# Editing a minibinder against an SRPBCC family protein

The target is an SRPBCC family protein from Actinomycetota.

Target sequence: MSTGSASITIDRPPAEVWAAIADITRMGDWSPECIAGRWVGGATGPAIGATFEGDNVAKLAGRTIKKWTTTSEVTACEPGAVFEFVAEGYTTWRYSFEAAGTGTRVTETFDYTAKGFMGFVYDKVLFRPKAMTKGMQRTLERVKAGLEHP

Starting binder sequence: LRRLIAIIVYLEYLHEIIQLRAKLARAKAKIEAAGGNASELDREYYERVLRRYENQKRNAHEFKQKYLAQ

Modelled complex:
């Protein structure tokens, strides 16, 4: 079981912050790893059961060392409160939103279970949970900057 | 790039390609089981999985040439 969490306070209302994050077509604006997002399978926006693809890169020392596309399904979708999806049936990503004065406290979490020898390598040799946690923090910082300073 | 890390990344590519091939086979079987009545969504899914599979084979080949060729 591998997990990570990051949180930030954004000085915008929860509905606005939620809308920015739930629009996965903007994921390339925020994520250091996901460079493009698109709704697929007839989906046009966030809703439980909606499916989207993300195009991803991983870098080491400034060099792209891996590229891949993921498919995700939205599993929770409450405007202003929650956005959750499962990538490849394997990794759960969850965003929760709580009012904090005039702003919003956003918490992002992931979880997955790595299995077998390749799961061990993924977690312990490639340090994926740590890298993913750093990526989450950077993503939240970019969302904050984008919403507070349009 | 350290050679051990490059070998590990290449093995990850191969693992993903194997999984995509299995997904592709299942998507194709679903279309065949429908006997000409496959939905537009099932056909669209098959095409997306095929594109991912072909793209990952190309990505793995390019990575191997760049980081593992002698």
């Amino acid at each position: 079981m591998s997990t990570g969490s990051a949180s930030i306070t954004i000085d915008r209302p929860p509905a606005e912050v939620w809308a920015a994050i739930a629009d996965i077509t903007r994921m390339g604006d925020w994520s250091p790893e996901c460079i493009a997002g698109r709704w697929v399978g007839g989906a046009t926006g966030p809703a439980i059961g909606a499916t989207f693809e993300g195009d991803n890169v991983a870098k080491l020392a400034g060099r792209t060392i891996k590229k891949w596309t993921t498919t995700s399904e939205v599993t929770a979708c409450e405007p202003g409160a929650v956005f959750e999806f499962v990538a490849e049936g394997y990794t759960t990503w969850r965003y929760s939103f709580e009012a904090a004065g005039t702003g919003t406290r956003v918490t992002e979490t992931f979880d997955y279970t790595a299995k077998g020898f390749m799961g061990f390598v993924y977690d312990k040799v490639l340090f994926r949970p740590k890298a993913m946690t750093k990526g989450m923090q950077r993503t939240l910082e970019r969302v904050k900057a984008g919403l507070e300073h349009p | 790039l350290r050679r051990l890390i490059a070998i590990i990344v290449y093995l990850e590519y191969l693992h993903e390609i194997i999984q995509l091939r299995a997904k592709l086979a299942r998507a194709k079987a679903k279309i065949e089981a429908a006997g000409g009545n496959a939905s537009e969504l099932d056909r669209e899914y098959y095409e997306r999985v095929l594109r991912r599979y072909e793209n990952q084979k190309r990505n793995a080949h390019e990575f191997k040439q760049k980081y593992l060729a002698q």

All structures and changes in binding described here are computed predictions, not laboratory measurements.

## Candidate 1

Does E16L increase predicted binding, decrease it or leave it unchanged?

It decreases it sharply. Binder Glu16, in the first helix, forms a salt bridge with target Lys66, while leucine rests against target Trp68 instead. The bridge from binder Lys23 to target Glu88 also disappears. New polar contacts form elsewhere but apparently cannot repay these losses. The starting binder remains the parent sequence, on which the next edit is made.

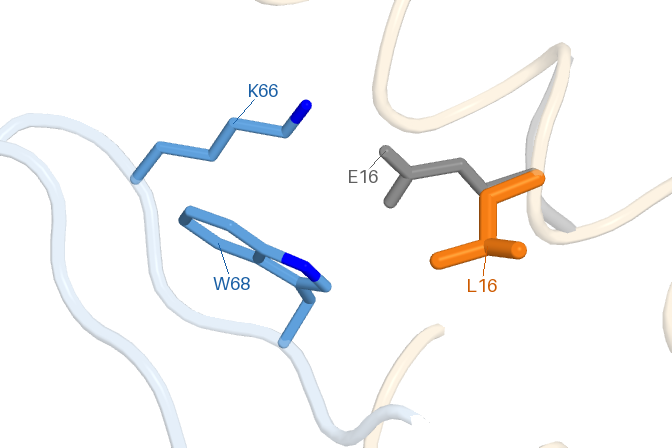
E16L is shown with the old side chain in gray, the new one in orange, and target Lys66 and Trp68 in blue. The close-ups each come from a single predicted structure, whose polar contacts are dashed; the text goes by what most predictions agree on, which may be fewer bonds.

## Candidate 2

If R48H is the only difference from the parent sequence, does predicted binding stay the same?

No, it falls steeply. Binder Arg48, in the second helix, lies against target Val40 and forms a salt bridge with target Glu53. With histidine, the binder cannot be placed reliably. A shorter, mostly neutral side chain probably supplies neither the reach nor the charge this site needs.

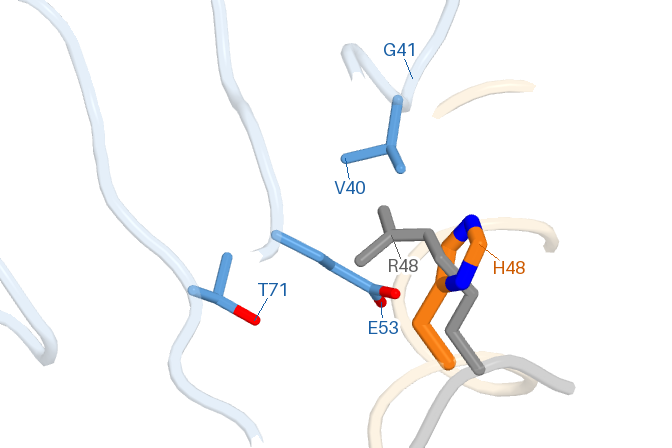
R48H is shown with target Val40, Gly41, Glu53 and Thr71.

## Candidate 3

Is E16D/L41F/R48Y/R52L an improvement or a regression in modelled binding?

It is a large regression, with no dependable binding arrangement. In the parent sequence, Arg52 hydrogen-bonds to the target's Thr69 backbone and Thr71, and pairs with its Glu88. Removing both binder arginines plausibly leaves target Glu53 and Glu88 short of positive partners, although no single edit can be blamed.

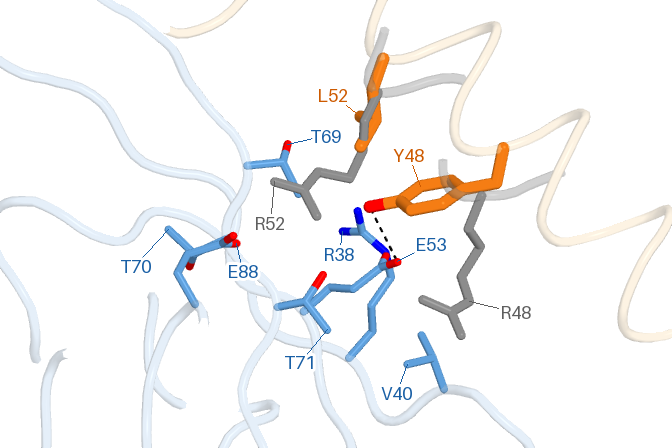
R48Y and R52L appear with target residues including Val40, Glu53, Thr69, Thr71 and Glu88.

## Candidate 4

Which is expected to bind more tightly, the Q56V candidate or the parent sequence?

The parent sequence is, by a wide margin. Binder Gln56 hydrogen-bonds to the backbone of target Lys67 and leans on target Trp68. Valine, short and without a polar group, keeps neither contact. Binder Leu1 and Glu16 also lose their partners, suggesting that the glutamine helps seat the wider interface.

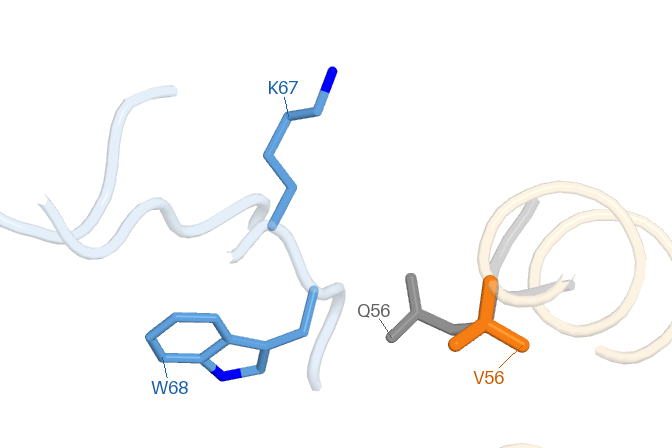
Q56V is shown beside target Lys67 and Trp68.

## Candidate 5

Is the predicted effect of E16T on affinity positive, negative or null?

It is negative. Threonine gives up the salt bridge to target Lys66 and finds no lasting partner, though binder Asn59 and Tyr67 gain hydrogen bonds to the target backbone. Together with E16L, this suggests that position 16 needs negative charge and that polarity alone is insufficient.

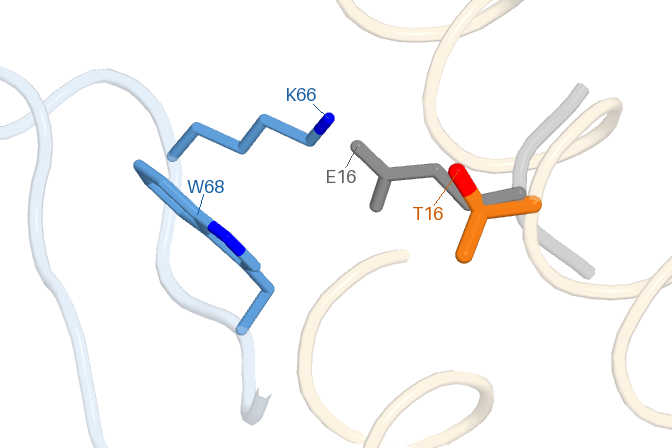
E16T is drawn with target Lys66 and Trp68.

## Candidate 6

With V9T/L41M/R48K/F63D, is computed binding increased, decreased or unchanged?

It is greatly decreased, and the binder's placement becomes uncertain. In the parent sequence, Val9 and Phe63 both cover target Ile65, a hydrophobic partner poorly suited to polar replacements. Lysine keeps the charge of binder Arg48 but lacks its broad, hydrogen-bonding guanidinium group. Either change could contribute.

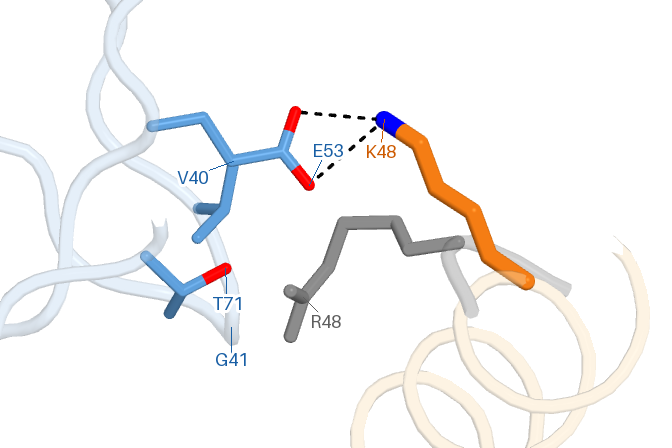
R48K is shown near target Val40, Gly41, Glu53 and Thr71.

## Candidate 7

If only L1V/V9H/Q56N/F63I separates a candidate from the parent sequence, is binding predicted to stay the same?

No, it is predicted to weaken. Binder His9 contacts target Ile65 and Lys66, but binder Val1 disengages, and Ile63 only grazes the target isoleucine that phenylalanine covers. Binder Asn56 retains an amide yet loses the glutamine's contacts, perhaps because it is one carbon shorter. The salt bridges from binder Glu16 and Lys23 also vanish, so several causes are possible.

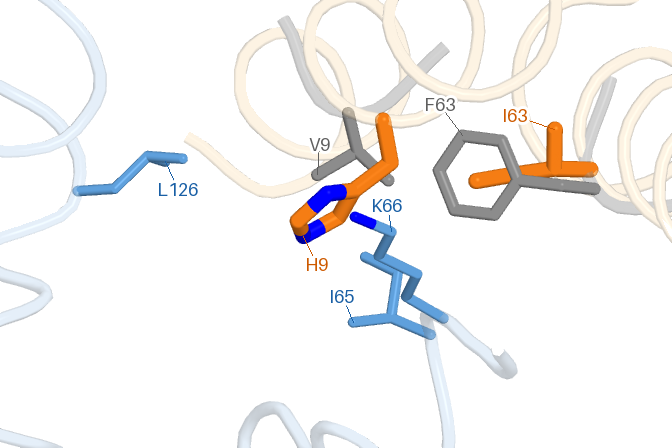
V9H and F63I appear with target Ile65, Lys66 and Leu126.

## Candidate 8

In predicted binding, is R48N an improvement or a regression?

It is a severe regression. Asparagine still reaches target Glu53, but a neutral hydrogen bond replaces the salt bridge, and the contact with target Val40 is gone. As with histidine, the likely lesson is that this site rewards arginine's combination of length and charge.

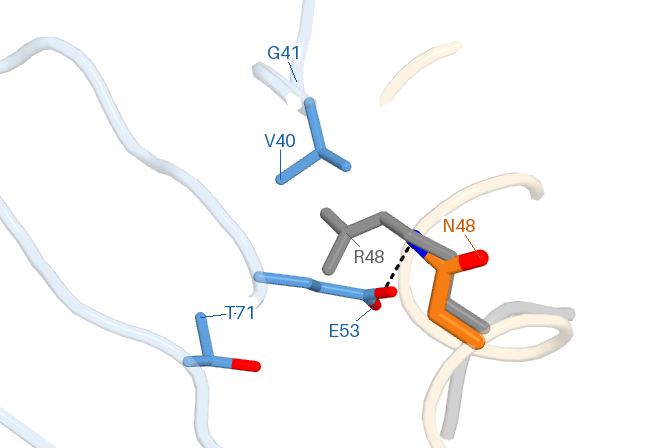
R48N is drawn with target Val40, Gly41, Glu53 and Thr71.

## Candidate 9

Between the L1D candidate and the parent sequence, which has the tighter modelled binding?

The L1D candidate does, and it becomes the parent sequence. Binder Leu1 touches target Leu60 and Ile65, whereas aspartate has no persistent target contact. Elsewhere, binder Tyr67 gains a hydrogen bond to the backbone of target Thr64. These contacts do not readily explain the gain. Aspartate often stabilizes the beginning of a helix, which is one possibility.

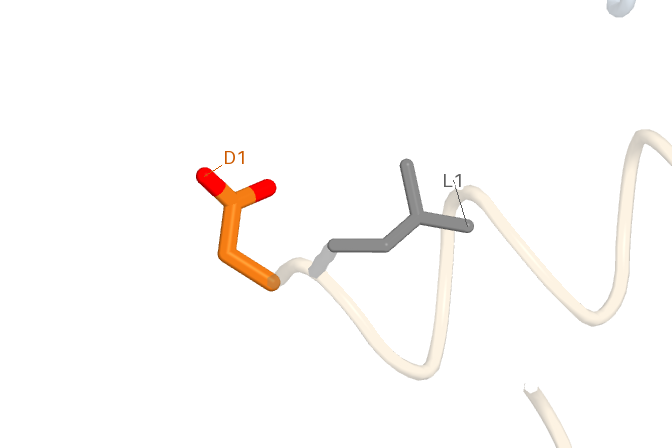
L1D is shown with the old binder overlaid on the new pose and no target residue near enough to draw.

## Candidate 10

Does E12S/E16D/E32D/N59H have a positive, negative or null effect on predicted affinity?

The effect is positive, and all four edits join L1D in the parent sequence. Before these edits, binder Glu12 rests on target Tyr122; the smaller serine fits against both Tyr122 and target Lys66 and hydrogen-bonds to each. Binder Asp16 preserves the salt bridge to that lysine, and binder His15 gains contact with target Met118.

Binder His59 lies against target Lys67 as asparagine does, while position 32 stays off the interface. Serine's hydrogen bonds are an attractive explanation, but the edit is not tested alone.

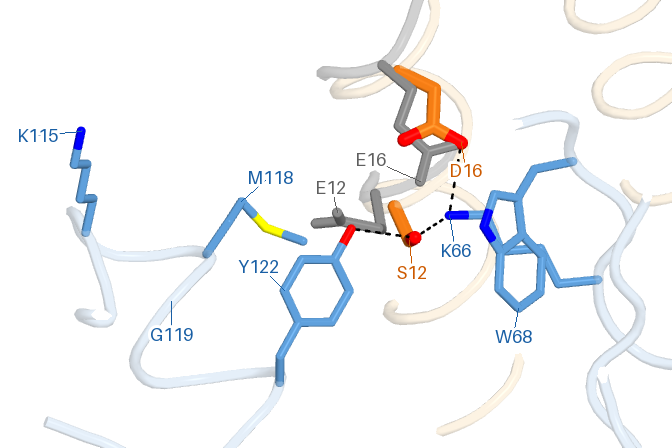
E12S and E16D appear with target residues including Lys66, Trp68, Met118 and Tyr122.

## Candidate 11

Does Y13F/R48Q/R52Q/Q56K raise predicted binding, lower it or leave it unchanged?

It lowers it drastically, leaving no trustworthy model of the complex. Phenylalanine lacks the hydroxyl with which binder Tyr13 can bond to the backbone of target Lys67, and Q56K replaces another partner of that backbone. Both arginine salt bridges are removed too. The combined polar losses probably explain the result.

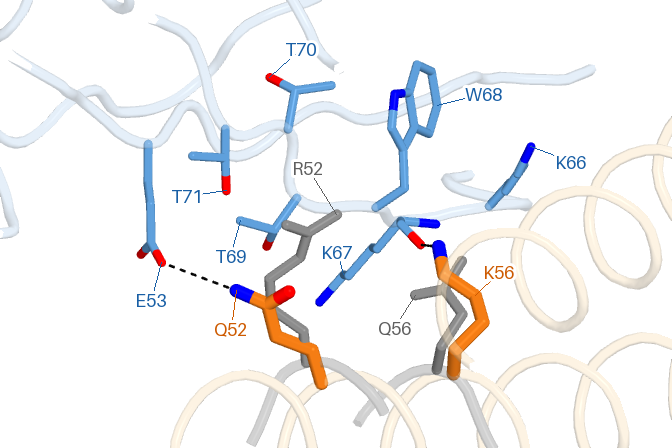
R52Q and Q56K are shown with target Glu53 and the strand from Lys66 to Thr71.

## Candidate 12

If the parent sequence receives only Y13D/D16W/L41H/Y67W, does expected binding hold steady?

No, it drops a long way, and no clear binding position emerges. Bulky, neutral tryptophan cannot reproduce the bridge from binder Asp16 to target Lys66. The edits also replace binder Tyr13, which lies along that lysine, and binder Tyr67, which now hydrogen-bonds to target Arg63. Their separate costs are unknown.

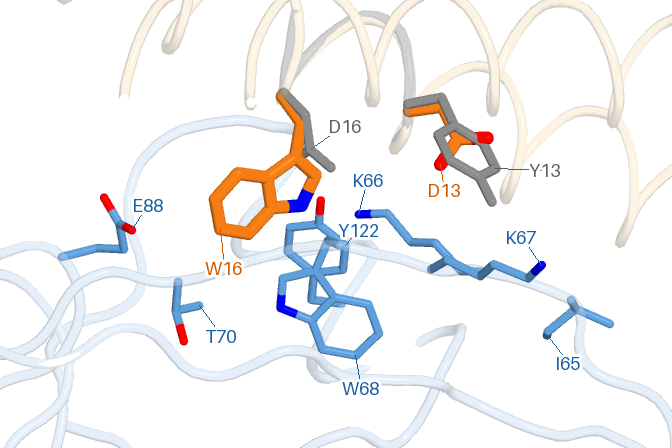
D16W and Y13D are overlaid on the earlier design's pose, with target residues including Lys66, Lys67 and Trp68.

## Candidate 13

Does I8F/S12T/L41K/Q56Y mark an improvement or a regression in computed binding?

It marks a large regression. Binder Phe8 meets target Val121 and Val125 instead of Leu126, and binder Lys41 only brushes target Gly41. Binder Thr12 keeps the hydrogen bond to target Lys66 but loses the one to Tyr122. Binder Tyr56 still touches target Trp68 without bonding to the Lys67 backbone. Packing seems a poor substitute for these hydrogen bonds.

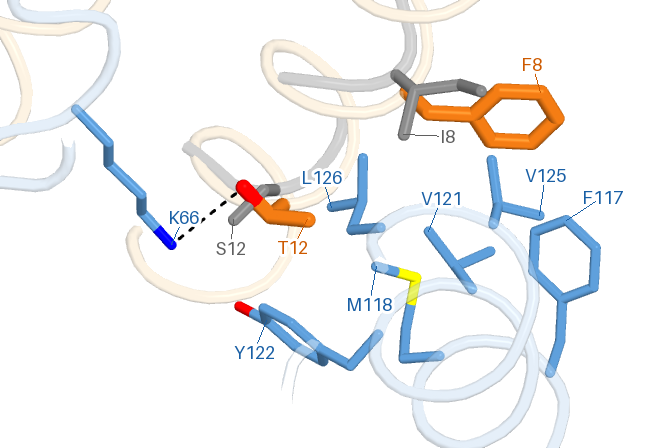
S12T and I8F appear with target residues including Lys66, Val121, Tyr122 and Val125.

## Candidate 14

Which is predicted to hold the target more tightly, D1L/S12M/L41A/Q70R or the parent sequence?

The parent sequence is. Binder Met12 exchanges serine's hydrogen bonds for nonpolar contacts with target Met118, Tyr122 and Leu126, while binder Ile8 loses its hold on that leucine. Binder Ala41 no longer reaches target Gly41, the restored Leu1 makes only glancing contacts, and position 70 remains free. Undoing L1D may account for part of the decline.

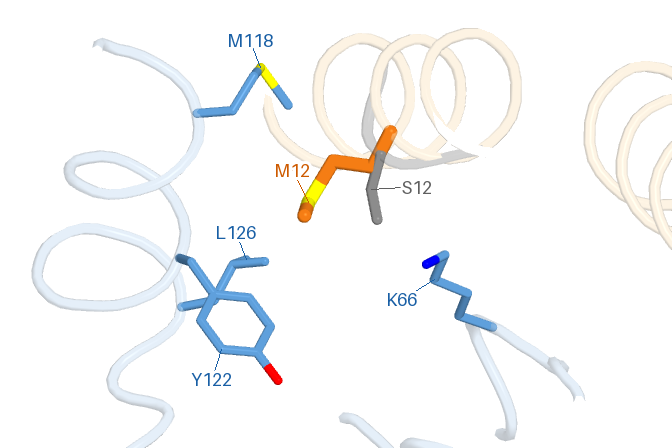
S12M is shown among target Lys66, Met118, Tyr122 and Leu126.

## Candidate 15

Is the effect of I5V on modelled affinity positive, negative or null?

It is roughly null, so the parent sequence keeps Ile5. Isoleucine sits against target Leu60, which the smaller valine scarcely reaches. Loosening this contact appears to cost little.

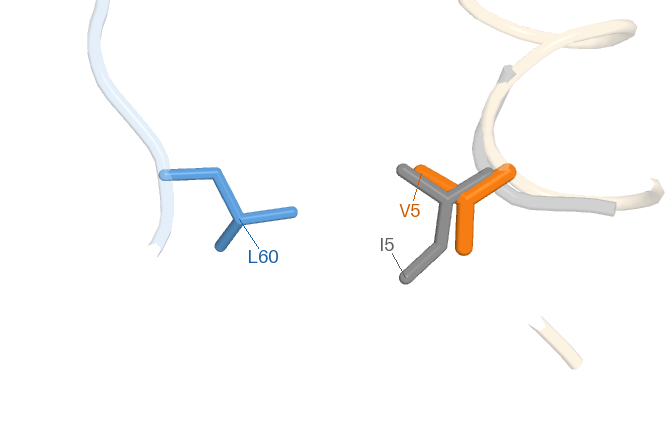
I5V is drawn beside target Leu60.

## Candidate 16

Is predicted binding increased, decreased or unchanged by D16E/K23E/L41Y/R52D?

It is heavily decreased, and the binder finds no convincing placement. Binder Lys23 and Arg52 both form salt bridges with target Glu88 in the parent sequence. Making them acidic probably turns attraction into repulsion, although the other edits may also matter.

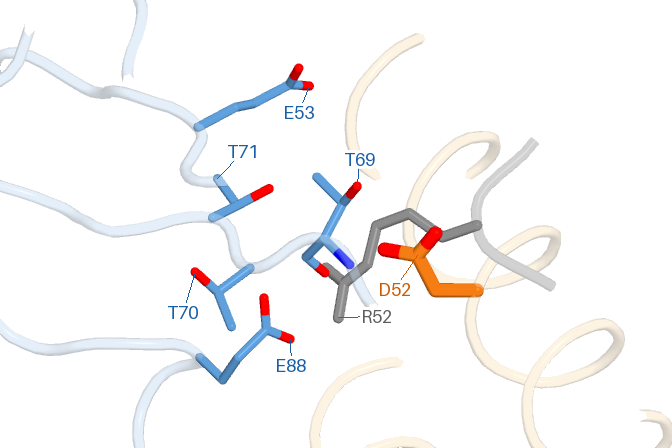
R52D is shown with target Glu53, Thr69, Thr70, Thr71 and Glu88.

## Candidate 17

With S12E/D32R/Q56A/E62D as the only differences from the parent sequence, does computed binding remain the same?

No, it is much weaker. Binder Glu12 forms a salt bridge with target Lys66 but lacks serine's hydrogen bond to target Tyr122. Binder Ala56 loses the contacts with target Lys67 and Trp68, while binder positions 32 and 62 stay unengaged. Given Q56V, the missing glutamine is a reasonable suspect.

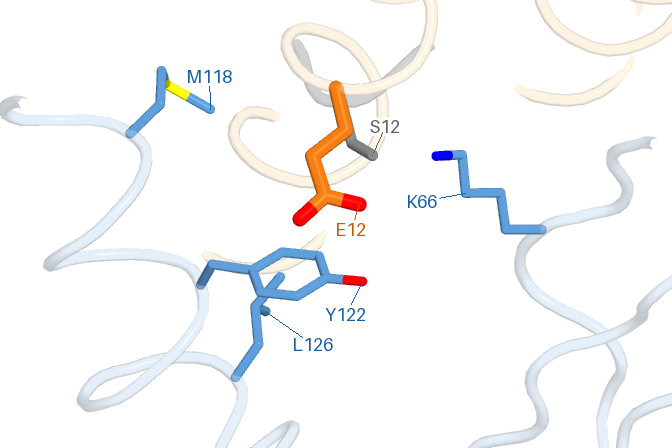
S12E appears with target Lys66, Met118, Tyr122 and Leu126.

## Candidate 18

For predicted binding, is K23V/E44W/R52Q/Y67F an improvement or a regression?

It is a major regression, with no reliable bound structure, and the parent sequence stands. The edits neutralize both binder partners of target Glu88. They also replace binder Glu44, which hydrogen-bonds to the backbone of target Gly41, and remove the Tyr67 hydroxyl near target Arg63. Any of these losses could contribute.

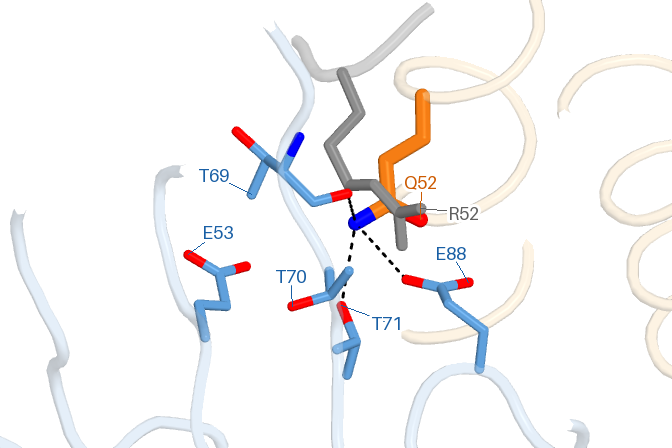
R52Q is drawn with target Glu53, Thr69, Thr70, Thr71 and Glu88.

## What the predictions favor

The best design is candidate 10, which carries L1D/E12S/E16D/E32D/N59H. Its interface is modelled with confidence, and its predicted binding is far better than the starting binder's.

Final binder sequence: DRRLIAIIVYLSYLHDIIQLRAKLARAKAKIDAAGGNASELDREYYERVLRRYENQKRHAHEFKQKYLAQ

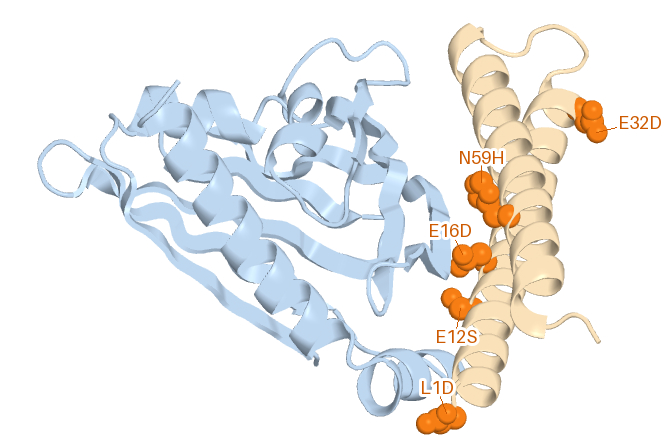
The whole final complex shows the target in pale blue, the binder in pale orange, and side chains that differ from the start as orange spheres.

The predictions favor a binder that matches the charges and exposed backbone of the target's strands. Single edits give the clearest support to three binder positions: arginine at 48 for target Val40 and Glu53, glutamine at 56 for the target's Lys67 backbone and Trp68, and an acidic residue at 16 for target Lys66. Aspartate is also preferred to leucine at binder position 1, without a direct contact to explain it.

Grouped edits give less certain support to binder Arg52 and Lys23 facing target Glu88, and to a small hydroxyl side chain at 12 between target Lys66 and Tyr122. The same holds for hydrogen-bonding tyrosines at binder positions 13 and 67, and for nonpolar residues at 9 and 63 over target Ile65.

The predictions disfavor neutralizing or reversing the paired charges, shortening binder Arg48 or Gln56, and trading well-placed hydrogen bonds for hydrophobic bulk.